Q: The target is a nucleotide-binding universal stress UspA family protein from Helcobacillus: MSIVVGYIPTAEGDAALGAALAWAESSGSSVVIANLQRGSSPDPRHATADQLESARARGTEAGLSVAVRTVQVPEDVSTSTGLIRLVEEEGADALTIGVRRNREFAPHLLGSTVQHILLDAPCDVLVA

The starting antibody Fv is: VH: QVQLQHSGGGLEQPGGSLRISCAASGFAFSINAMSWVRQAPGKGLQWVSTIIPAIDETHYADSVRGRFTVSRDTSKNMVYLQMNSLRVEDTALYYCVKLVGSTHFWGQGTLVTVSS VL: DIQMTQSPATLSVSPGETVTLSCRASQSVSKYLAWYRHKAGQAPMILVSGGSNRASGAPARFSGSGYGTEFTLTITSLQSEDFAVYYCLQYGLFLGTFGQGTKVEVK

Folding the sequences together gives this model.
């Protein structure tokens, strides 16, 4: 069994990772840290190699099997589509994602991404 | 295995109240989106309400808005439908439903009867 | 609010026939259309989701097609358990809308 976490190096991304690790520990599942990068240019919001290794280490310190997948997503493909494709490729049984809550502007920007994932993901989704 | 287990239901008078519940088991996480669907005797299926805690949204069919409230208890993986100001036309078999990609999970249904 | 209109309302056919059921949405629902078979005394059984994706456990004789506003379900070689009511469902707005149903009955 495997769990994909849509990871960004923010409080929301770390919460999604924590939820995935907790579930993996209780279920004996492996974790795939999904690092999706849209376009070809560096983006300071993308996780650095050190941040990705620190995220992976949280799981391996708990004795879990953790892999990191960095996936380049074409500029004309949404991040949510890219994440769903990765879930399909991995045959994942669950997906965790993080979302900012209680911000009037921020929830509106993230709502369509969450809606798309909830409608199309072929597995159960936890929104942390 | 994944299951949706109903509780509650029964007979009430018009104007009365009733709460029905749905427990989700076999899902790894708290309930993120769950829906209630009903079928009145001799009628088709009707979508009643949906709760989506992650975006703080609840949705209701016009026929129940203001009378029914959908809610959840995350710690118990429970979803509730509080039905107030019941009417005879609310008599139906009520299902909880979860949609996951191409897999749609349905509970067994619980009967609510509203009559004097 | 989206209206979902199914046709025909009733279909009288013999076992072994191939039938096609139609569902029309009052506005585009993209691919977010499912088909259900509902036999009395049972929970509805999903047959197709996403317009054309046969659901796990659904018999191979069921196939769906369509996008946007026009959708069809085809049942090849109708079996005895297929005499039931069929519903289309749009689910792209989280508050779903069922069509009124098509009753498939034995001739």
């Amino acid at each position: 069994m495997s769990i994909v976490v849509g990871y960004i190096p923010t409080a929301e991304g770390d919460a999604a990772l924590g939820a995935a690790l907790a579930w993996a520990e209780s279920s004996g599942s492996s974790v795939v840290i999904a690092n999706l990068q849209r376009g070809s240019s560096p983006d300071p919001r993308h996780a650095t190699a050190d941040q990705l290794e620190s995220a992976r280490a949280r799981g391996t310190e708990a004795g879990l099997s953790v892999a990191v997948r960095t996936v380049q997503v074409p500029e004309d493909v949404s991040t949510s589509t890219g994440l769903i494709r990765l879930v399909e490729e991995e045959g994942a049984d669950a997906l965790t994602i993080g979302v900012r809550r209680n911000r009037e502007f921020a929830p509106h920007l993230l709502g369509s991404t969450v809606q798309h994932i909830l409608l199309d993901a072929p597995c159960d989704v936890l929104v942390a | 295995q994944v299951q949706l287990q109903h509780s509650g239901g029964g007979l009430e008078q018009p104007g009365g109240s009733l709460r029905i519940s749905c427990a989700a088991s076999g899902f790894a996480f708290s309930i993120n989106a769950m829906s209630w669907v009903r079928q009145a005797p001799g009628k088709g299926l009707q979508w009643v309400s949906t709760i989506i805690p992650a975006i703080d949204e609840t949705h209701y069919a016009d026929s129940v808005r203001g009378r029914f409230t959908v809610s959840r208890d995350t710690s118990k993986n429970m979803v509730y439908l509080q039905m107030n100001s019941l009417r005879v036309e609310d008599t139906a078999l009520y299902y909880c439903v979860k949609l996951v990609g191409s897999t749609h999970f349905w509970g067994q249904g619980t009967l609510v009867t509203v009559s004097s | 609010d989206i209206q979902m209109t199914q046709s025909p309302a009733t279909l009288s056919v013999s076992p072994g026939e191939t039938v096609t059921l139609s569902c029309r949405a009052s506005q585009s629902v993209s691919k977010y259309l499912a088909w259900y078979r509902h036999k009395a005394g049972q929970a509805p059984m999903i047959l197709v989701s996403g317009g054309s994706n046969r659901a796990s456990g659904a018999p191979a004789r069921f196939s769906g097609s369509g996008y946007g506003t026009e959708f069809t379900l085809t049942i090849t070689s109708l079996q005895s358990e297929d005499f039931a009511v069929y519903y289309c469902l749009q689910y792209g707005l989280f508050l779903g809308t069922f069509g009124q149903g098509t009753k498939v009955e034995v001739k």

A: Every structure and outcome here is a computational prediction about the interface, not a measurement.

Q: Numbering each chain sequentially, the first mutant combines VH E57T in CDR-H2 with VL G92L in CDR-L3. E57 has no steady contact, while G92's backbone hydrogen-bonds to target Q115. Does the Fv bind better?

A: Yes, it is predicted to, and this becomes the reference. T57 stays clear of the target, L92 only grazes Q115, and VH F27 leaves target D124, so the contacts don't explain the gain.

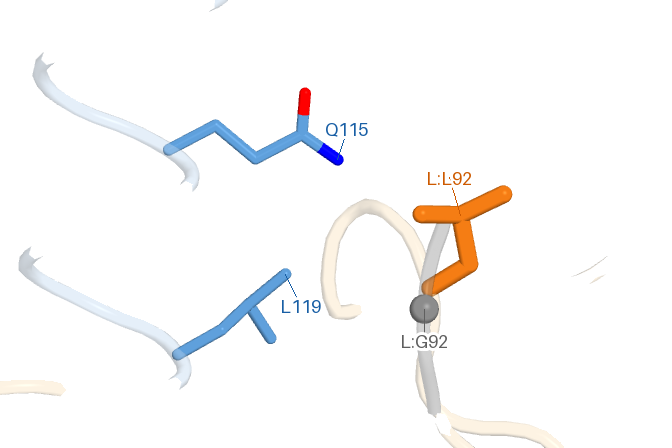
VL G92L beside target Q115 and L119, with the old side chain gray, the new one orange and target residues blue. Throughout, dashed lines are the polar contacts of just the one model drawn; the discussion ignores those that don't recur across predictions.

Q: VH A33 in CDR-H1 and VL S30 in CDR-L1 lack steady contacts. If a mutant with A33I and S30E were built, would it beat the reference?

A: Most likely, yes, and both swaps carry forward. I33 packs against target L118, and E30 hydrogen-bonds to target H116. VL Y32 also reaches H116, VH V100 meets target P122, and VL L92's backbone bonds to target Q115. Added hydrophobic and polar contacts may both contribute.

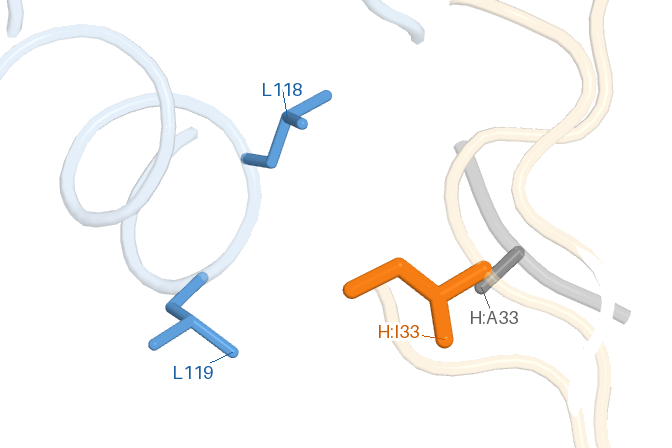
VH A33I with target L118 and L119.

Q: VH I31 in CDR-H1 has no steady partner, and VH G101 in CDR-H3 shares a backbone hydrogen bond with target A121. What's the verdict on I31L with G101S?

A: Unfavorable: weaker predicted binding. L31 lies against target W23, D124 and L126, and S101 bonds to the backbone of target D120 and A121, but VH V100 loses target P122. The new contacts may not repay losing that packing and the backbone-to-backbone bond.

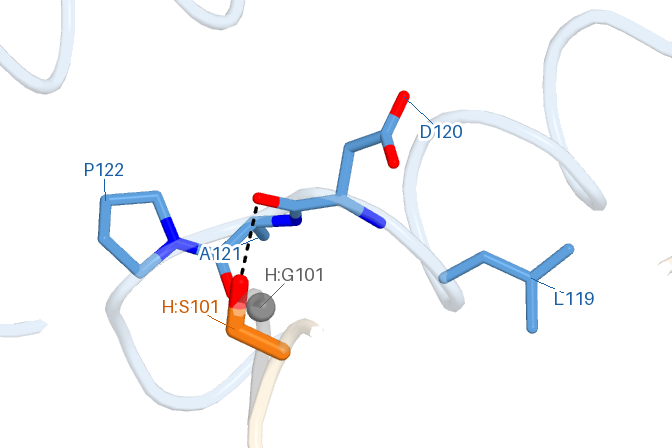
VH G101S with target L119, D120, A121 and P122.

Q: Next are VH S30T in CDR-H1 and VH A54L in CDR-H2. S30 has no steady contact, while A54 packs against target V127 and its backbone bonds to target R101. Would you expect these swaps to help?

A: No, they should hinder engagement badly. Both new residues touch target L126 and L54 keeps V127, but the R101 bond disappears and VH I55 leaves target L118. The bulkier leucine may unseat CDR-H2, though its effect isn't isolated.

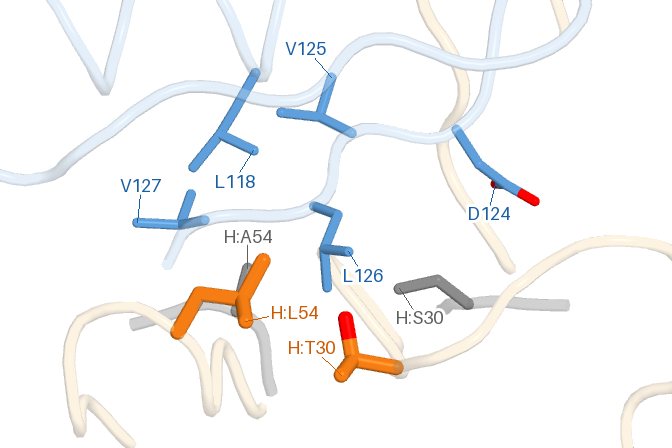
VH A54L and S30T with target L118 and D124 through V127.

Q: VH I55 in CDR-H2 rests against target L110, L118 and V127, and VL E30 bonds to target H116. Is binding better with I55L and E30R?

A: No, it is predicted to be worse. L55 loses V127, R30 and VL Y32 both lose H116, and VL F94 leaves target Q115. Isoleucine's branching may fit the hydrophobic patch better, and arginine cannot accept a hydrogen bond as glutamate can.

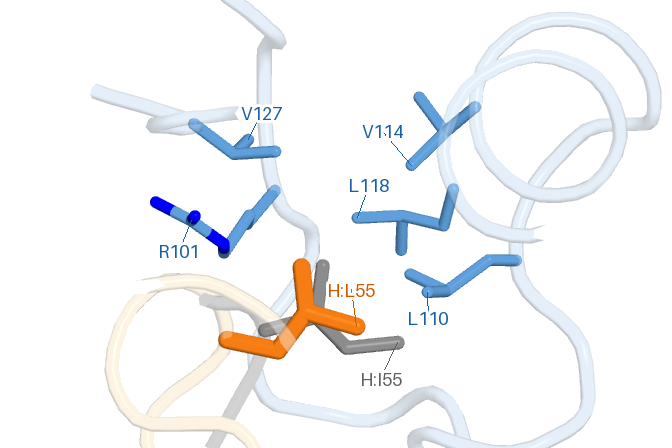
VH I55L with target L110, L118 and V127.

Q: Consider VH S30G and G101S with VL Y91F in CDR-L3. S30 has no steady partner, G101 bonds to target A121, and Y91 grazes target L119. Would that mutant outdo the reference?

A: Probably not; it would fall short. S101 keeps the A121 backbone bond and adds bonds to the backbone of target D120 and A121, and F91 packs against L119. However, VH I55 loses target L118, which may outweigh those gains.

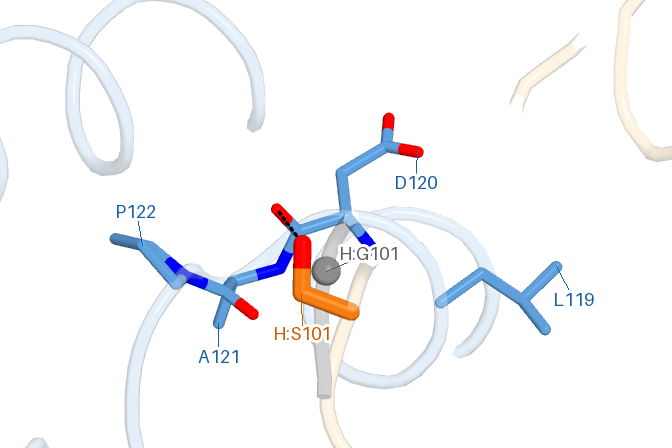
VH G101S beside target L119 through P122.

Q: VL K31 in CDR-L1 forms a salt bridge with target D120, and VL F94 in CDR-L3 covers target L110, Q115, L118 and L119. What's the verdict on K31N with F94M?

A: Very unfavorable: much weaker predicted binding. Neither new residue holds a contact and the pose shifts. VH N32 gains target L118, but VH I55 loses it, VH V100 leaves target P122, and VL E30 leaves target H116. Removing a charge pair and a broad aromatic surface together probably unanchors the Fv.

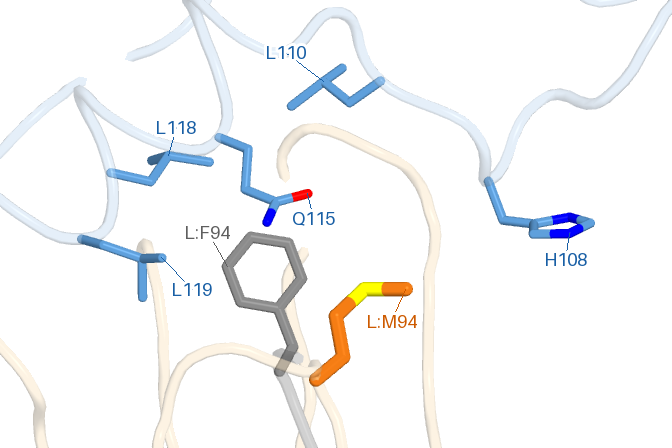
VL F94M with target L110, Q115, L118 and L119.

Q: Now take VH G101S and S102G in CDR-H3, plus VL L93S in CDR-L3. Only G101 has a steady contact, its bond to target A121. Would you expect them to help?

A: Yes, they should help, and this becomes the reference. S101 keeps that bond and packs against target P122, while G102 bonds backbone to backbone with target L119. S93 makes no steady contact. VH L99 also gains L119, and VH S30's backbone bonds to target D124. Glycine's flexibility may let the loop settle closer, though no swap earns the credit alone.

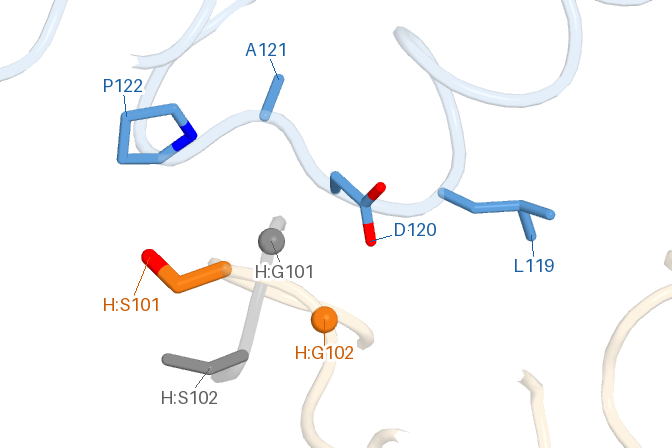
VH G101S and S102G with target L119 through P122.

Q: VH I52 in CDR-H2 only brushes target L118, as VL Y91 does target L119. Does the Fv bind better with I52V and Y91F?

A: No, predicted binding is about the same, so the reference stays. Both contacts remain marginal, which suggests that the deleted methyl and hydroxyl groups contribute little.

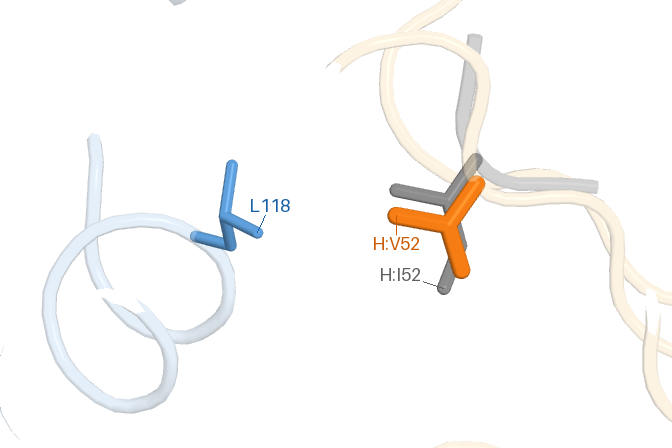
VH I52V with target L118.

Q: Suppose VH S30G, VL A55V in CDR-L2 and VL Y91F are combined. S30 bonds to target D124 through backbone and side chain, A55 has no steady contact, and Y91 brushes target L119. Would this beat the reference?

A: Probably not; they'd be even, and the swaps are dropped. G30 keeps the backbone bond, V55 stays clear, and F91 remains marginal. VH N32 loses its bonds to target C123 and V125, and the contacts don't explain why that is tolerated.

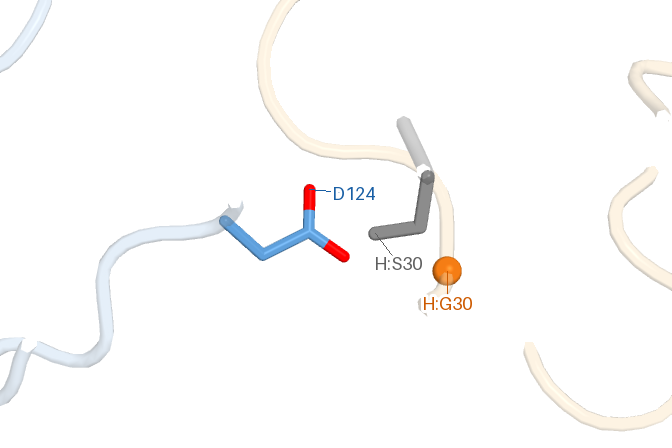
VH S30G with target D124.

Q: VH G102 pairs with the backbone of target L119, and VL E30 bonds to target H116. What's the verdict on G102D with E30D?

A: Unfavorable: binding is expected to weaken. Neither aspartate holds a contact. VH L99 loses L119, and VH S101 trades packing against target P122 for a bond to target D120's backbone. Aspartate may be too short at VL 30, while at VH 102 it may distort the loop or repel D120.

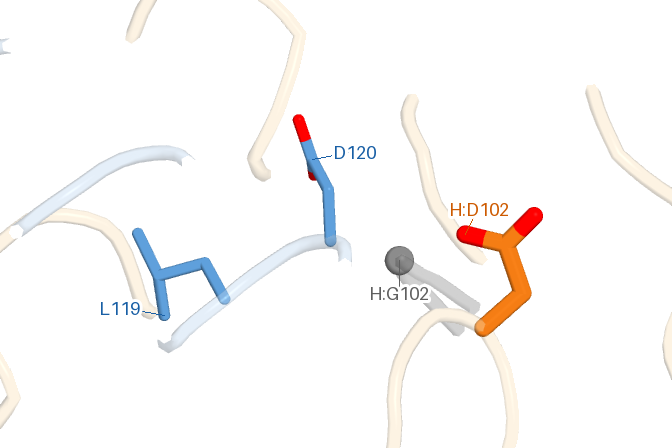
VH G102D with target L119 and D120.

Q: VH I55 contacts target L110, L118 and V127. VL Y32 in CDR-L1 lies against target H116, L119 and D120, hydrogen-bonding to the last. Should I55T with Y32R help?

A: No, they should hinder engagement. R32 forms a salt bridge with D120 but loses H116, and T55 touches only target V99 and L110. The pose shifts, bringing VH A54 onto target R101 and V127 but breaking CDR-H1 bonds to target C123 and D124. The new charge pair seems not to offset the lost contacts.

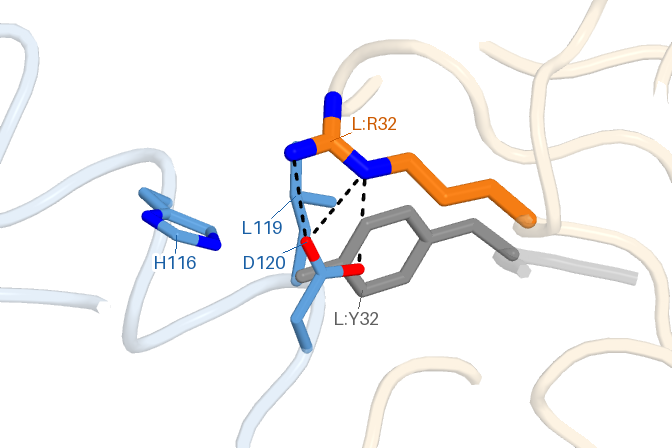
VL Y32R with target H116, L119 and D120, the old binder laid onto the new pose.

Q: VH I33 packs against target L118. In CDR-H3, VH L99 touches target L119, and VH S101 holds target A121 and P122. Is binding better with I33T, L99V and S101H?

A: No, it is predicted to be far worse. T33 and V99 lose contact. H101 packs against A121 and P122 and bonds to target D120, but gives up the A121 backbone bond, and CDR-H1 loses bonds too. Shrinking both hydrophobic side chains probably uncovers the target's leucines, though the histidine may share the blame.

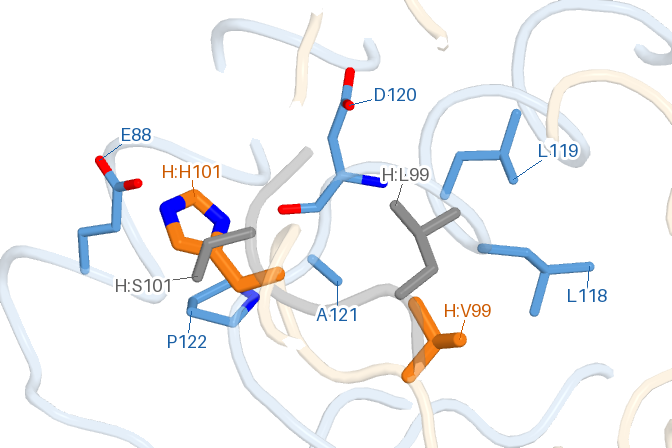
VH S101H and L99V with target E88 and L118 through P122.

Q: VH F29 in CDR-H1 touches target P122, and VL Y32 has its packing and its bond to target D120. Would a mutant with F29W and Y32F beat the reference?

A: Probably not; it would fall far short. W29 leaves P122 for target W23, A94 and D124. F32 keeps the packing but, lacking a hydroxyl, loses the bond. The relocated larger ring, the missing bond or both could be responsible.

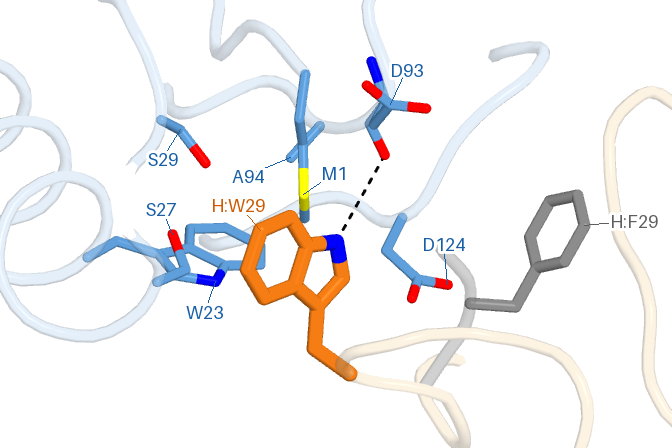
VH F29W with target W23, A94 and D124, the old binder laid onto the new pose.

Q: VH A54 now only skims target L118, V125 and V127, and VL Y91 skims target L119. What's the verdict on A54Y with Y91N?

A: Unfavorable: weaker modelled binding. Y54 packs against V127 and N91 stays marginal, but the pose shifts. VH A28 takes up target D124, while VH S30 and N32 lose contacts with target C123 and D124. As with leucine, bulk at VH 54 may displace other contacts.

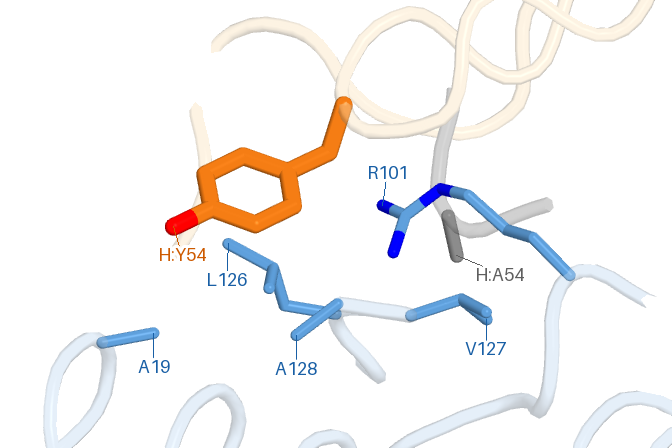
VH A54Y with target R101, L126 and V127, the old binder laid onto the new pose.

Q: VH S30 bonds to target D124, and VH S101 holds target A121 and P122. Would you expect S30R with S101G to help?

A: No, predicted engagement seems unaffected, so the reference stays. R30 replaces the side-chain bond with packing against D124, and G101 loses P122. Both keep their backbone bonds, which may matter more here than the side chains.

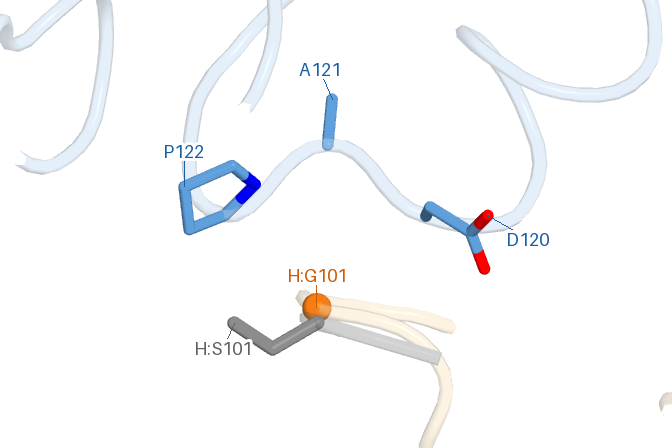
VH S101G with target D120, A121 and P122.

Q: Which design is best overall?

A: The eighth mutant, carrying VH A33I, E57T, G101S and S102G with VL S30E, G92L and L93S. It is predicted to bind far better than the start, with moderate confidence in the modelled interface. Its sequence is: VH: QVQLQHSGGGLEQPGGSLRISCAASGFAFSINIMSWVRQAPGKGLQWVSTIIPAIDTTHYADSVRGRFTVSRDTSKNMVYLQMNSLRVEDTALYYCVKLVSGTHFWGQGTLVTVSS VL: DIQMTQSPATLSVSPGETVTLSCRASQSVEKYLAWYRHKAGQAPMILVSGGSNRASGAPARFSGSGYGTEFTLTITSLQSEDFAVYYCLQYLSFLGTFGQGTKVEVK

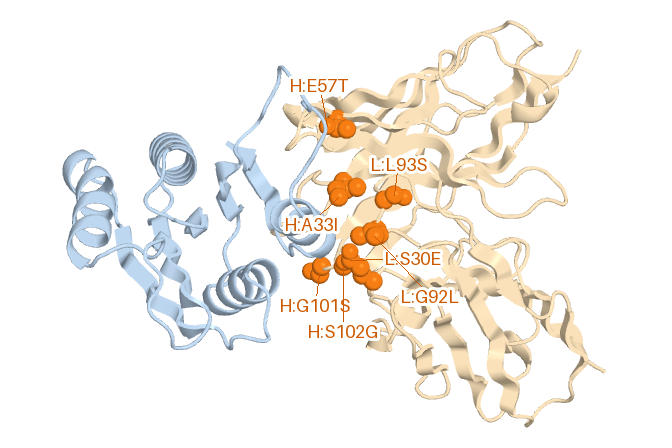
The final complex, with the target pale blue, the binder pale orange and side chains that differ from the start as orange spheres.

Q: What does this target want from a binder?

A: The predictions favor hydrophobic cover for target L110, L118, L119 and V127, supplied by VH I33, I55 and L99 and VL F94, with VH F29 against target P122. Beside that patch, they favor polar partners: VL E30 for target H116, and VL K31 and the hydroxyl of VL Y32 for target D120.

They also favor hydrogen bonds along the target's main chain, from VH N32 to target C123 and V125, from VH 101 to target A121, and from a flexible glycine at VH 102 to target L119. VH 30 tolerates varied side chains while its backbone holds target D124.

Since the swaps come in groups, the cautions are inferences: avoid bulk at VH 54 or a larger ring at VH 29, avoid shrinking the hydrophobic anchors, and preserve the charges and reach of CDR-L1. New contacts often fail to pay when they displace established ones.